# Designing a minibinder against a peptidylprolyl isomerase

The surface that the binder covered on this peptidylprolyl isomerase was a pocket lined with aromatic and aliphatic side chains, together with the loops around its rim. The binder, an 83-residue miniprotein, laid one loop in the pocket and rested its sheet against a neighboring target loop. All structures and binding effects described here were predicted by computation, and none was measured in a laboratory.

Target sequence: MLCLVCPQAKEGFTETSSGLQYKVLQEGSGENPTTGQMIAADYTGWLEDFESDKKFDSSRDRRQPLKFQVGIGKVIKGWDEALLDMKVGERRQIVVPPSLGYGSRSIGPIPAGSTLYFDVELKSIGAR

Starting binder sequence: EENFEHYTIPMKLLEKNITKDGKDYRIEIWVYRGEFYLFLESPDGTVLYQFPTKSKKMYEDFEKADDNESVIKLYLKYKKENQ

Here is the predicted structure of the unmutated complex.
């Protein structure tokens, strides 16, 4: 479908109504997590495009997935939106605008107003 | 959670809403690699002031504070201590 006036998503990406962009790299199976469930996720994050030299963090470098309750604002809005829509084994690239990221907050290596690029994989639901 | 050093991506620990002089504010505490970040925000999420601290006590004090006056008092205390 051609849309001559639509905002352009990154090539190969789907944009949701919130402005989150995503591209599925690997499909998963089973159920989606529900709000409040503990999940485990692997990720890599960059301040500029994917695979750039501006990687700011990766759970894969530590070989330890991040565990947290999804959908309750423990993480940025873009992560909650994406992970609630993923199945175990699914891996996505996501582009998170500041409104779905850290906004005007500056935390650690992430400047205020940053657009964030993540490779995120849902490893498990219910892990403790 | 109990080991805040393992929070290797910034994560939100709490938020509190306060009113002072007829204006509404939100206080959020986030954690990244064992360091706590307090944000004072307007209701639309604009950060008005922020500071980092290694003080787990700060987080614990805010966690227990339930009323407007107590939260404001804690904010002013820790803002002064972290200037």
């Amino acid at each position: 479908m051609l849309c001559l006036v639509c905002p352009q998503a990154k090539e190969g990406f789907t944009e949701t109504s919130s402005g989150l962009q995503y591209k599925v790299l690997q499909e998963g199976s089973g159920e989606n997590p529900t709000t409040g469930q503990m999940i485990a996720a692997d990720y890599t994050g960059w301040l500029e495009d994917f695979e750039s030299d501006k990687k700011f963090d990766s759970s894969r470098d530590r070989r330890q997935p991040l565990k947290f309750q999804v959908g309750i604002g423990k993480v940025i809005k873009g992560w909650d939106e994406a992970l609630l829509d993923m199945k175990v084994g699914e891996r996505r690239q996501i582009v998170v605008p500041p409104s779905l990221g850290y906004g005007s907050r500056s935390i650690g290596p992430i400047p205020a107003g940053s657009t964030l690029y993540f490779d995120v994989e849902l490893k498990s639901i219910g892990a403790r | 959670e109990e080991n805040f050093e393992h929070y290797t991506i910034p994560m939100k620990l709490l938020e509190k809403n306060i009113t002072k002089d007829g204006k509404d504010y939100r206080i959020e505490i986030w954690v990244y690699r064992g360091e706590f970040y307090l944000f004072l925000e307007s209701p639309d999420g604009t950060v008005l002031y922020q500071f980092p601290t290694k003080s787990k006590k700060m987080y614990e004090d805010f966690e227990k504070a339930d009323d407007n006056e107590s939260v404001i008092k804690l904010y002013l205390k820790y803002k002064k201590e972290n200037q």

At the start, binder I9 lay among target Y43, L66, W79 and F118, and binder P10 met target Y102. The binder's first strand ran beside target K74, while its other strands faced the target loop from S104 to I110. Every substitution below was in the binder, and each variant was built from and compared with the current lead, initially the starting design.

## The sheet face near target I107

W30M and Y37W, in the second and third strands, left predicted affinity about the same and were not kept. Binder W30 had touched target I76, Y102, R105 and I107, whereas the slimmer methionine reached only Y102 and I107. Tryptophan at 37 stayed against target I107 and touched G108, but lacked the tyrosine's hydrogen bond to the G108 backbone. Either these changes mattered little or they offset each other.

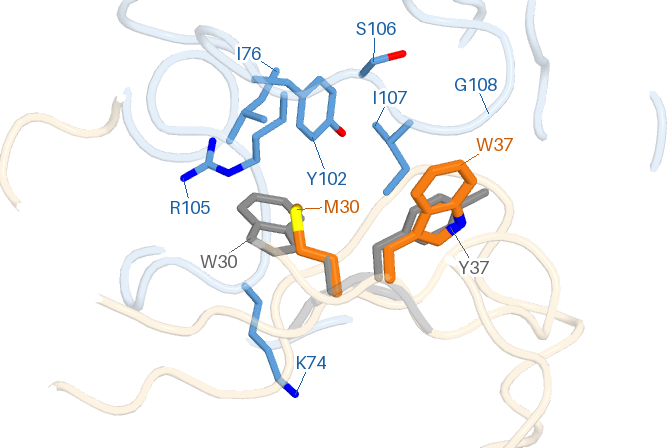
W30M and Y37W are shown near target I76, Y102, R105, I107 and G108, with old side chains gray, new ones orange and target residues blue. Here and below, any dashes link polar atoms that lie close in one sampled model; the description keeps to bonds found in a majority of the models.

## The strand beside target K74

M11L in the first strand, paired with Q50Y in the fourth, was computed to be unfavorable. The flexible binder methionine had reached target L66, F68, K74 and V75, but the shorter, branched leucine met only V75. Tyrosine at 50 merely grazed target S106, giving up the glutamine's hydrogen bond to its backbone. Either loss could have contributed, and the starting design remained the lead.

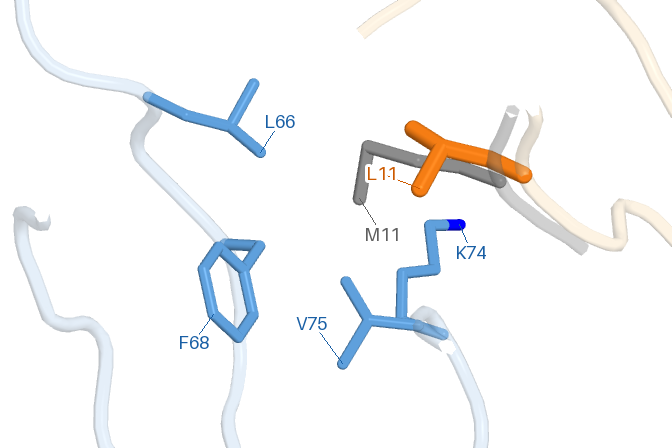
M11L is shown with target L66, F68, K74 and V75.

Combining T8V in the pocket loop with M11R and K12W made little difference to predicted affinity, and the lead stood. Valine still touched target R62 but, having no hydroxyl, lost the threonine's hydrogen bonds to target Y43 and R62. Arginine at 11 gave up the hydrophobic patch and lay against the like-charged target K74, while position 12 lost its backbone pairing with K74. Binder I9 also left target W79 and F118, and binder P10 lost its hydrogen bond to target Y102. Binder Q50 gained contact with target S106, but the contacts did not explain why so much disruption was tolerated.

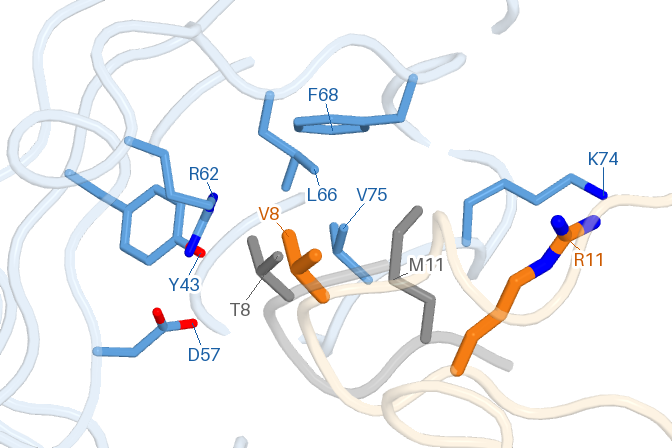
T8V and M11R are shown with target Y43, R62, L66, F68, K74 and V75.

With E1S, M11Y and E28K, predicted affinity fell sharply, and the variant was dropped. Position 1, at the binder's N-terminus, had no lasting contact either way. The rigid tyrosine kept only target K74 of the methionine's partners. In the second strand, lysine replaced a salt bridge to target R105 with a like charge. Binder P10 also lost its hydrogen bond to target Y102 and its contact with I110, and binder W30 left target I76. Repulsion and poorer hydrophobic fit were both plausible causes.

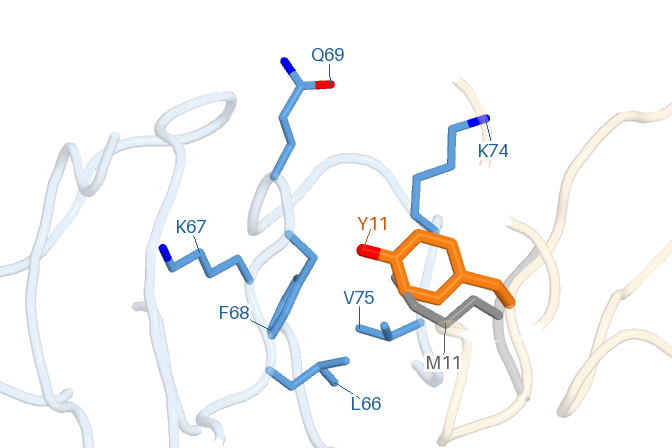
M11Y is shown with target L66, F68, K74 and V75.

Predicted affinity fell for M11D with K12S, so neither was retained. Both positions disengaged from the target, as might be expected when a short, charged aspartate faces a hydrophobic patch. Nearby, binder T8 lost its hydrogen bond to target Y43, binder I9 left target F118, and binder P10 no longer bonded to target Y102. The disturbance apparently spread from the strand into the pocket.

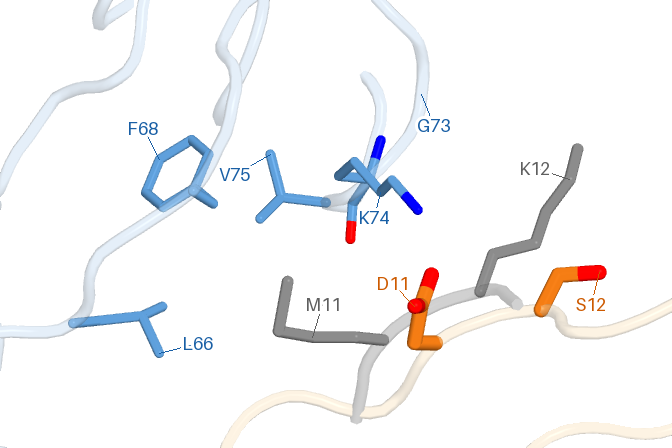
M11D and K12S are shown with target L66, F68, G73, K74 and V75.

## The loop in the pocket

I9L with Q50S was computed to be roughly neutral and did not replace the lead. Leucine, an isomer of isoleucine, met the same target residues, Y43, L66, W79 and F118, and added a backbone hydrogen bond to target D57. The short serine at 50 lost the bond to target S106. The pocket appeared to accept either aliphatic shape.

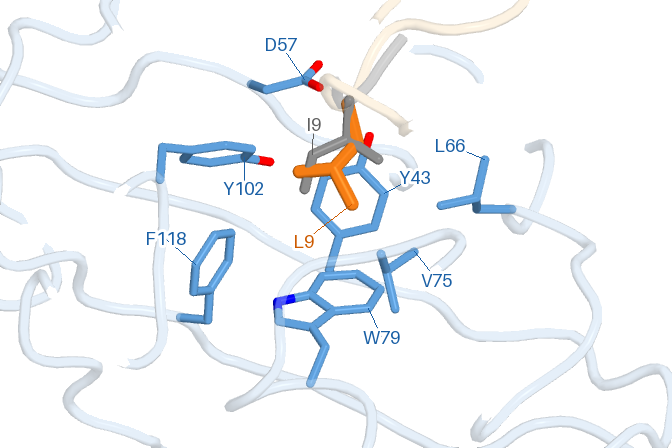
I9L is shown among target Y43, D57, L66, W79 and F118.

Predicted affinity rose with T8H alone, and this variant became the current lead. Histidine lay against target R62 at the pocket rim, as threonine had, but without the hydrogen bonds to target Y43 and R62. The salt bridge from binder R33 to target D57 also disappeared. An imidazole ring can stack with arginine, but these contact changes, all losses, did not account for the gain.

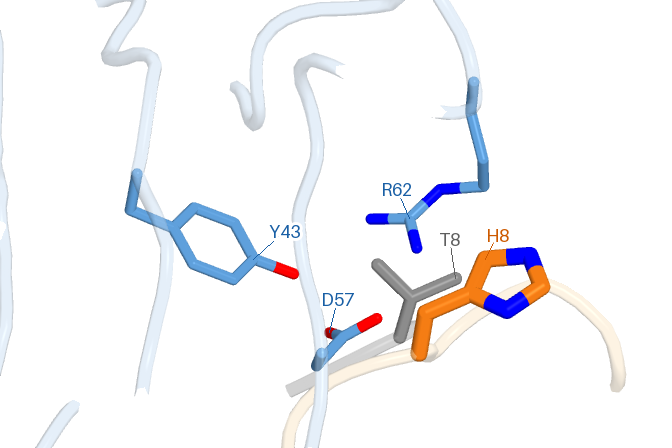
T8H is shown with target Y43, D57 and R62.

## The charges around target R105

The combination of K12R, E28R and R33F was computed to be strongly unfavorable and was discarded. Arginine at 12 kept the backbone pairing with target K74, added hydrogen bonds to the backbone of target I72 and G73, and lay against G73. Phenylalanine at 33, in a binder loop, removed a like charge near target R62 and made no lasting contact. Arginine at 28, however, put a positive charge beside target R105 where there had been a salt bridge. As with E28K, that reversal was the likeliest cause, though it was not isolated.

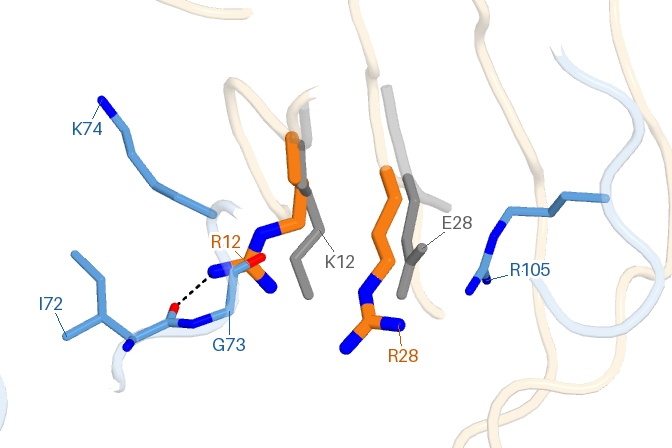
K12R and E28R are shown with target I72, G73, K74 and R105.

On its own, E41D in the third strand lowered predicted affinity, so the glutamate stayed. Aspartate still formed the salt bridge to target R105, but binder W30 lost contact with that arginine. The acid, shorter by one methylene, may have drawn R105 away from the tryptophan, suggesting that reach mattered as well as charge.

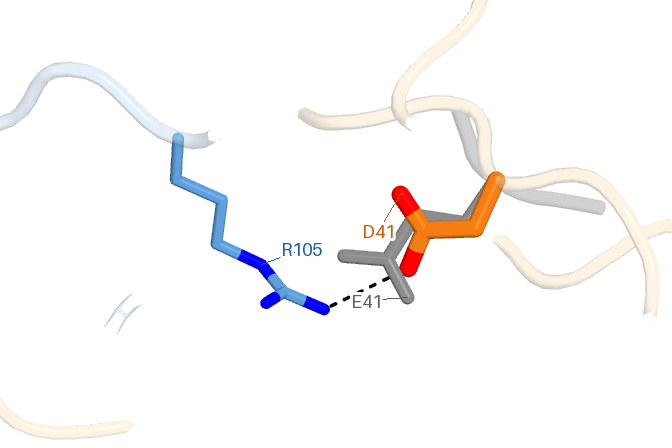
E41D is shown with target R105.

## The pocket rim and the edges of the sheet

H8G left predicted affinity essentially level, and the lead kept its histidine. Glycine gave up the side-chain contact with target R62 and only brushed Y43, D57 and R62, while binder R33 regained its salt bridge to target D57. That bridge may have compensated, but a ring at position 8 did not appear necessary.

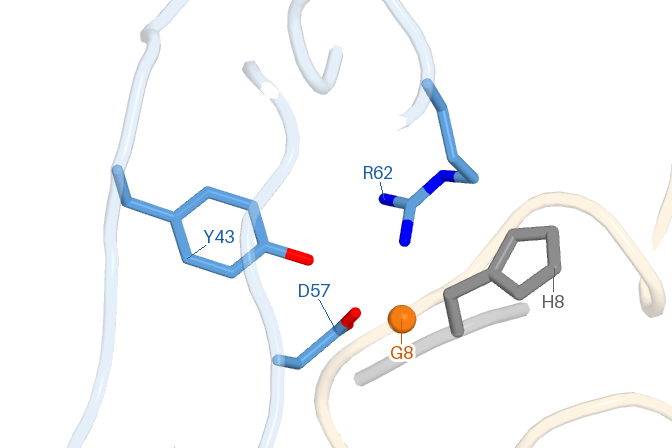
H8G is shown with target Y43, D57 and R62.

Pairing I9L with E69K brought no appreciable change in predicted affinity, and the pair was not adopted. Leucine again matched the isoleucine's contacts with target Y43, L66, W79 and F118. Position 69, in the binder's second helix, did not engage the target with either charge.

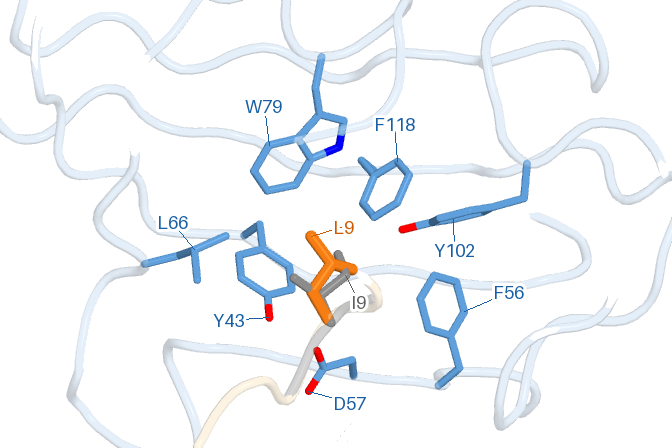
I9L is shown among target Y43, L66, W79, Y102 and F118.

Q50S by itself was computed to be about neutral, leaving the lead in place. The hydrogen bond to the backbone of target S106 was lost again, while binder G45 gained a backbone hydrogen bond to target S104. The glutamine's bond therefore seemed dispensable or easily replaced.

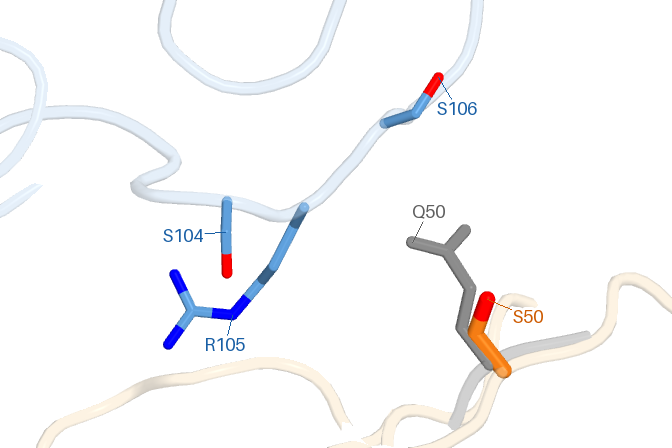
Q50S is shown with target S104, R105 and S106.

A steep fall in predicted affinity followed H8L, K12V and E41R, and none was kept. Leucine preserved contact with target R62, but valine lost the backbone pairing with target K74. Arginine at 41 pressed a positive charge against target R105 in place of the salt bridge. Binder Y32 gained contact with target I107, while binder I9 left target F118 and binder P10 lost its bond to target Y102 and its contact with I110. The charge reversal was again a likely contributor.

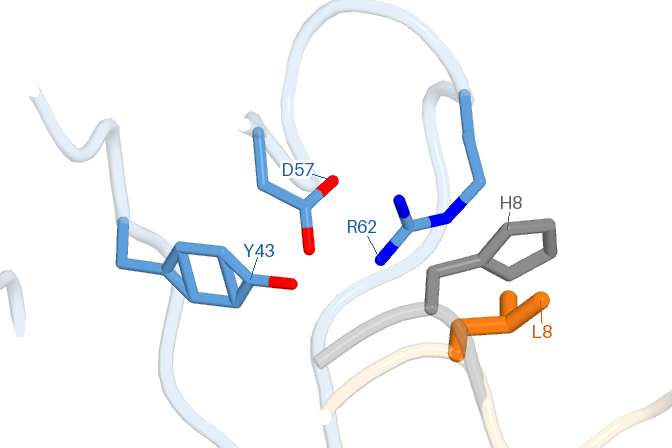
H8L is shown with target Y43, D57 and R62.

I9L together with Y32H was computed to be favorable, and both entered the current lead. Leucine kept the same pocket partners. In the second strand, binder Y32 had rested on target G108 and P109, whereas the smaller histidine met only P109. The earlier neutral variants containing I9L pointed toward Y32H or the combination, but no new contact explained the gain.

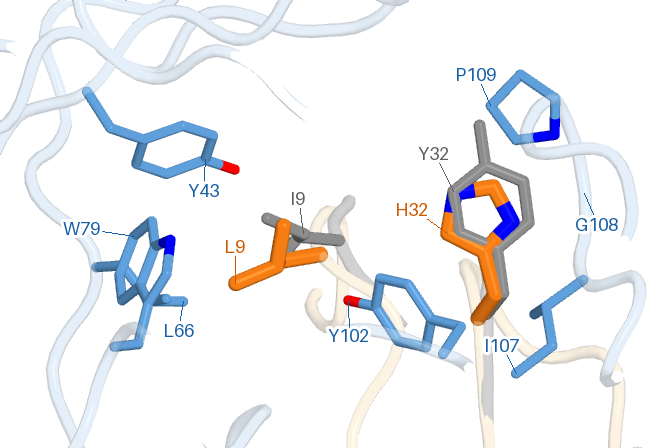
I9L and Y32H are shown with target Y43, L66, W79, G108 and P109.

## The binder's first helix and first strand

Predicted affinity hardly moved with E63K, which was not retained. Neither glutamate nor lysine at this position in the first helix engaged the target, so the charge reversal presumably had no partner to attract or repel.

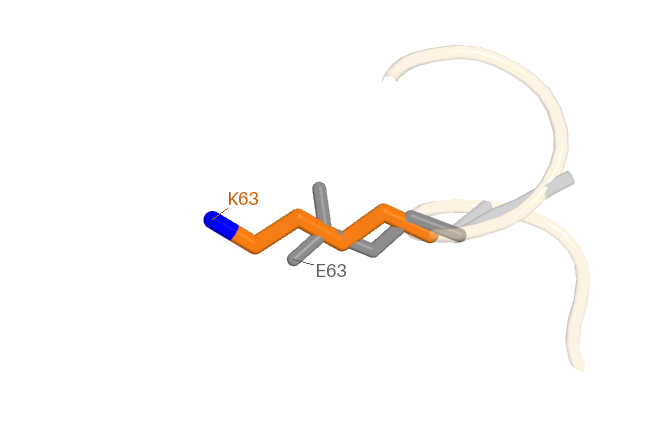
E63K is shown with no target residue close enough to be drawn.

K20I was computed to have little effect, and the lead was unchanged. This part of the first strand lay away from the interface, where neither the charged lysine nor the hydrophobic isoleucine found a target partner.

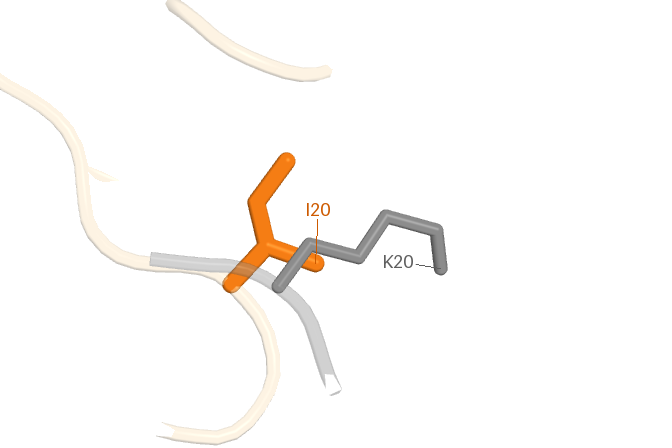
K20I is shown without target residues, as none lay close enough to draw.

## The flanks of the pocket

For M11W with E28D, predicted affinity fell, and the variant was set aside. Tryptophan touched target F68, K74 and V75, as the lead's methionine did, and aspartate kept the salt bridge to target R105. However, binder L9 left target L66 and F118, and binder P10 lost its bond to target Y102. The bulky indole may have displaced the pocket loop, although the shorter acid could also have contributed.

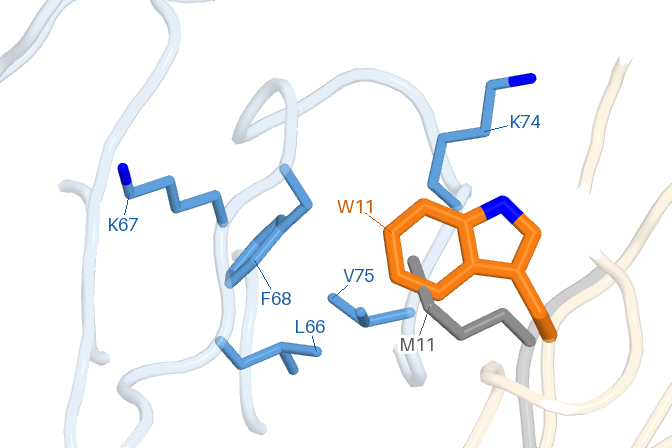
M11W is shown with target L66, F68, K74 and V75.

K12G, Y37H and P43I together raised predicted affinity and were carried into the current lead. Glycine kept the backbone pairing with target K74, which needs no side chain. Histidine at 37 stayed against target I107 without the bond to G108, and binder loop position 43 remained out of contact. Binder E2 gained a salt bridge to target K74, binder Y7 met target L66, and binder L9 formed a backbone hydrogen bond to target D57, while binder W30 left target I107. Removing the lysine may have opened K74 to E2, but no substitution could be credited individually.

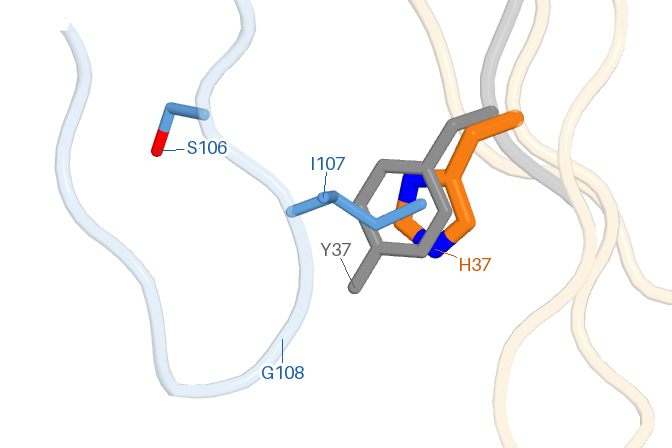
Y37H is shown with target S106, I107 and G108.

L13W with V47Q was computed to be highly unfavorable and was not kept. Tryptophan lay against target K74, which the first-strand leucine had only skimmed, and the salt bridge from binder E2 to K74 was lost. In its loop, binder V47 had nestled against target S104 and R105, with a backbone hydrogen bond to S104. The longer, polar glutamine scarcely reached either. Both flanks lost interactions, so either could have driven the fall.

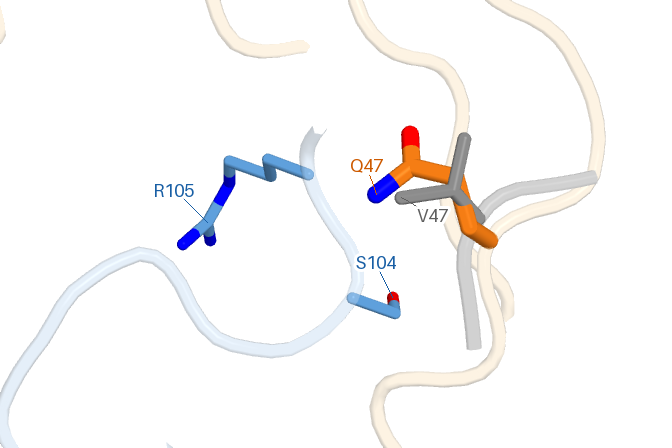
V47Q is shown with target S104 and R105.

## The resulting design

The best design carried T8H, I9L, K12G, Y32H, Y37H and P43I. Its predicted affinity was far above that of the starting design, and its interface was modelled with confidence.

Final binder sequence: EENFEHYHLPMGLLEKNITKDGKDYRIEIWVHRGEFHLFLESIDGTVLYQFPTKSKKMYEDFEKADDNESVIKLYLKYKKENQ

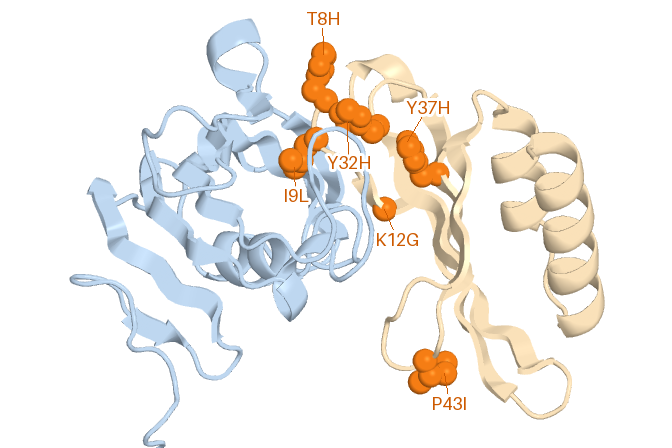
The whole final complex is shown with the target pale blue, the binder pale orange and side chains that differ from the start as orange spheres.

## What this target wants from a binder

The predictions favored leucine or isoleucine at binder position 9, among target Y43, L66, W79 and F118, followed by P10 against target Y102, I107 and I110. Methionine at 11 covered target L66, F68, K74 and V75. No variant replacing it improved predicted affinity, although all carried other substitutions and the one with arginine was neutral. Glycine sufficed at 12 for backbone pairing with target K74, with binder E2 supplying a salt bridge.

Around target R105, the predictions favored glutamates at binder positions 28 and 41, with hydrophobic support from binder W30, F39 and V47. Every variant that placed a positive charge at 28 or 41 showed a large predicted loss, and even shortening 41 to aspartate was computed to be unfavorable. Those changes were the clearest ones to avoid, with further caution warranted for aromatic bulk or aspartate at 11 and for L13W combined with V47Q.

Histidines at binder positions 32 and 37 lay beside target I107 in the final model, though each arrived with other substitutions. At position 8, the predictions preferred histidine to threonine, and glycine did about as well as histidine. Binder position 50 tolerated serine, while substitutions at 20, 63 and 69, away from the target, made little predicted difference.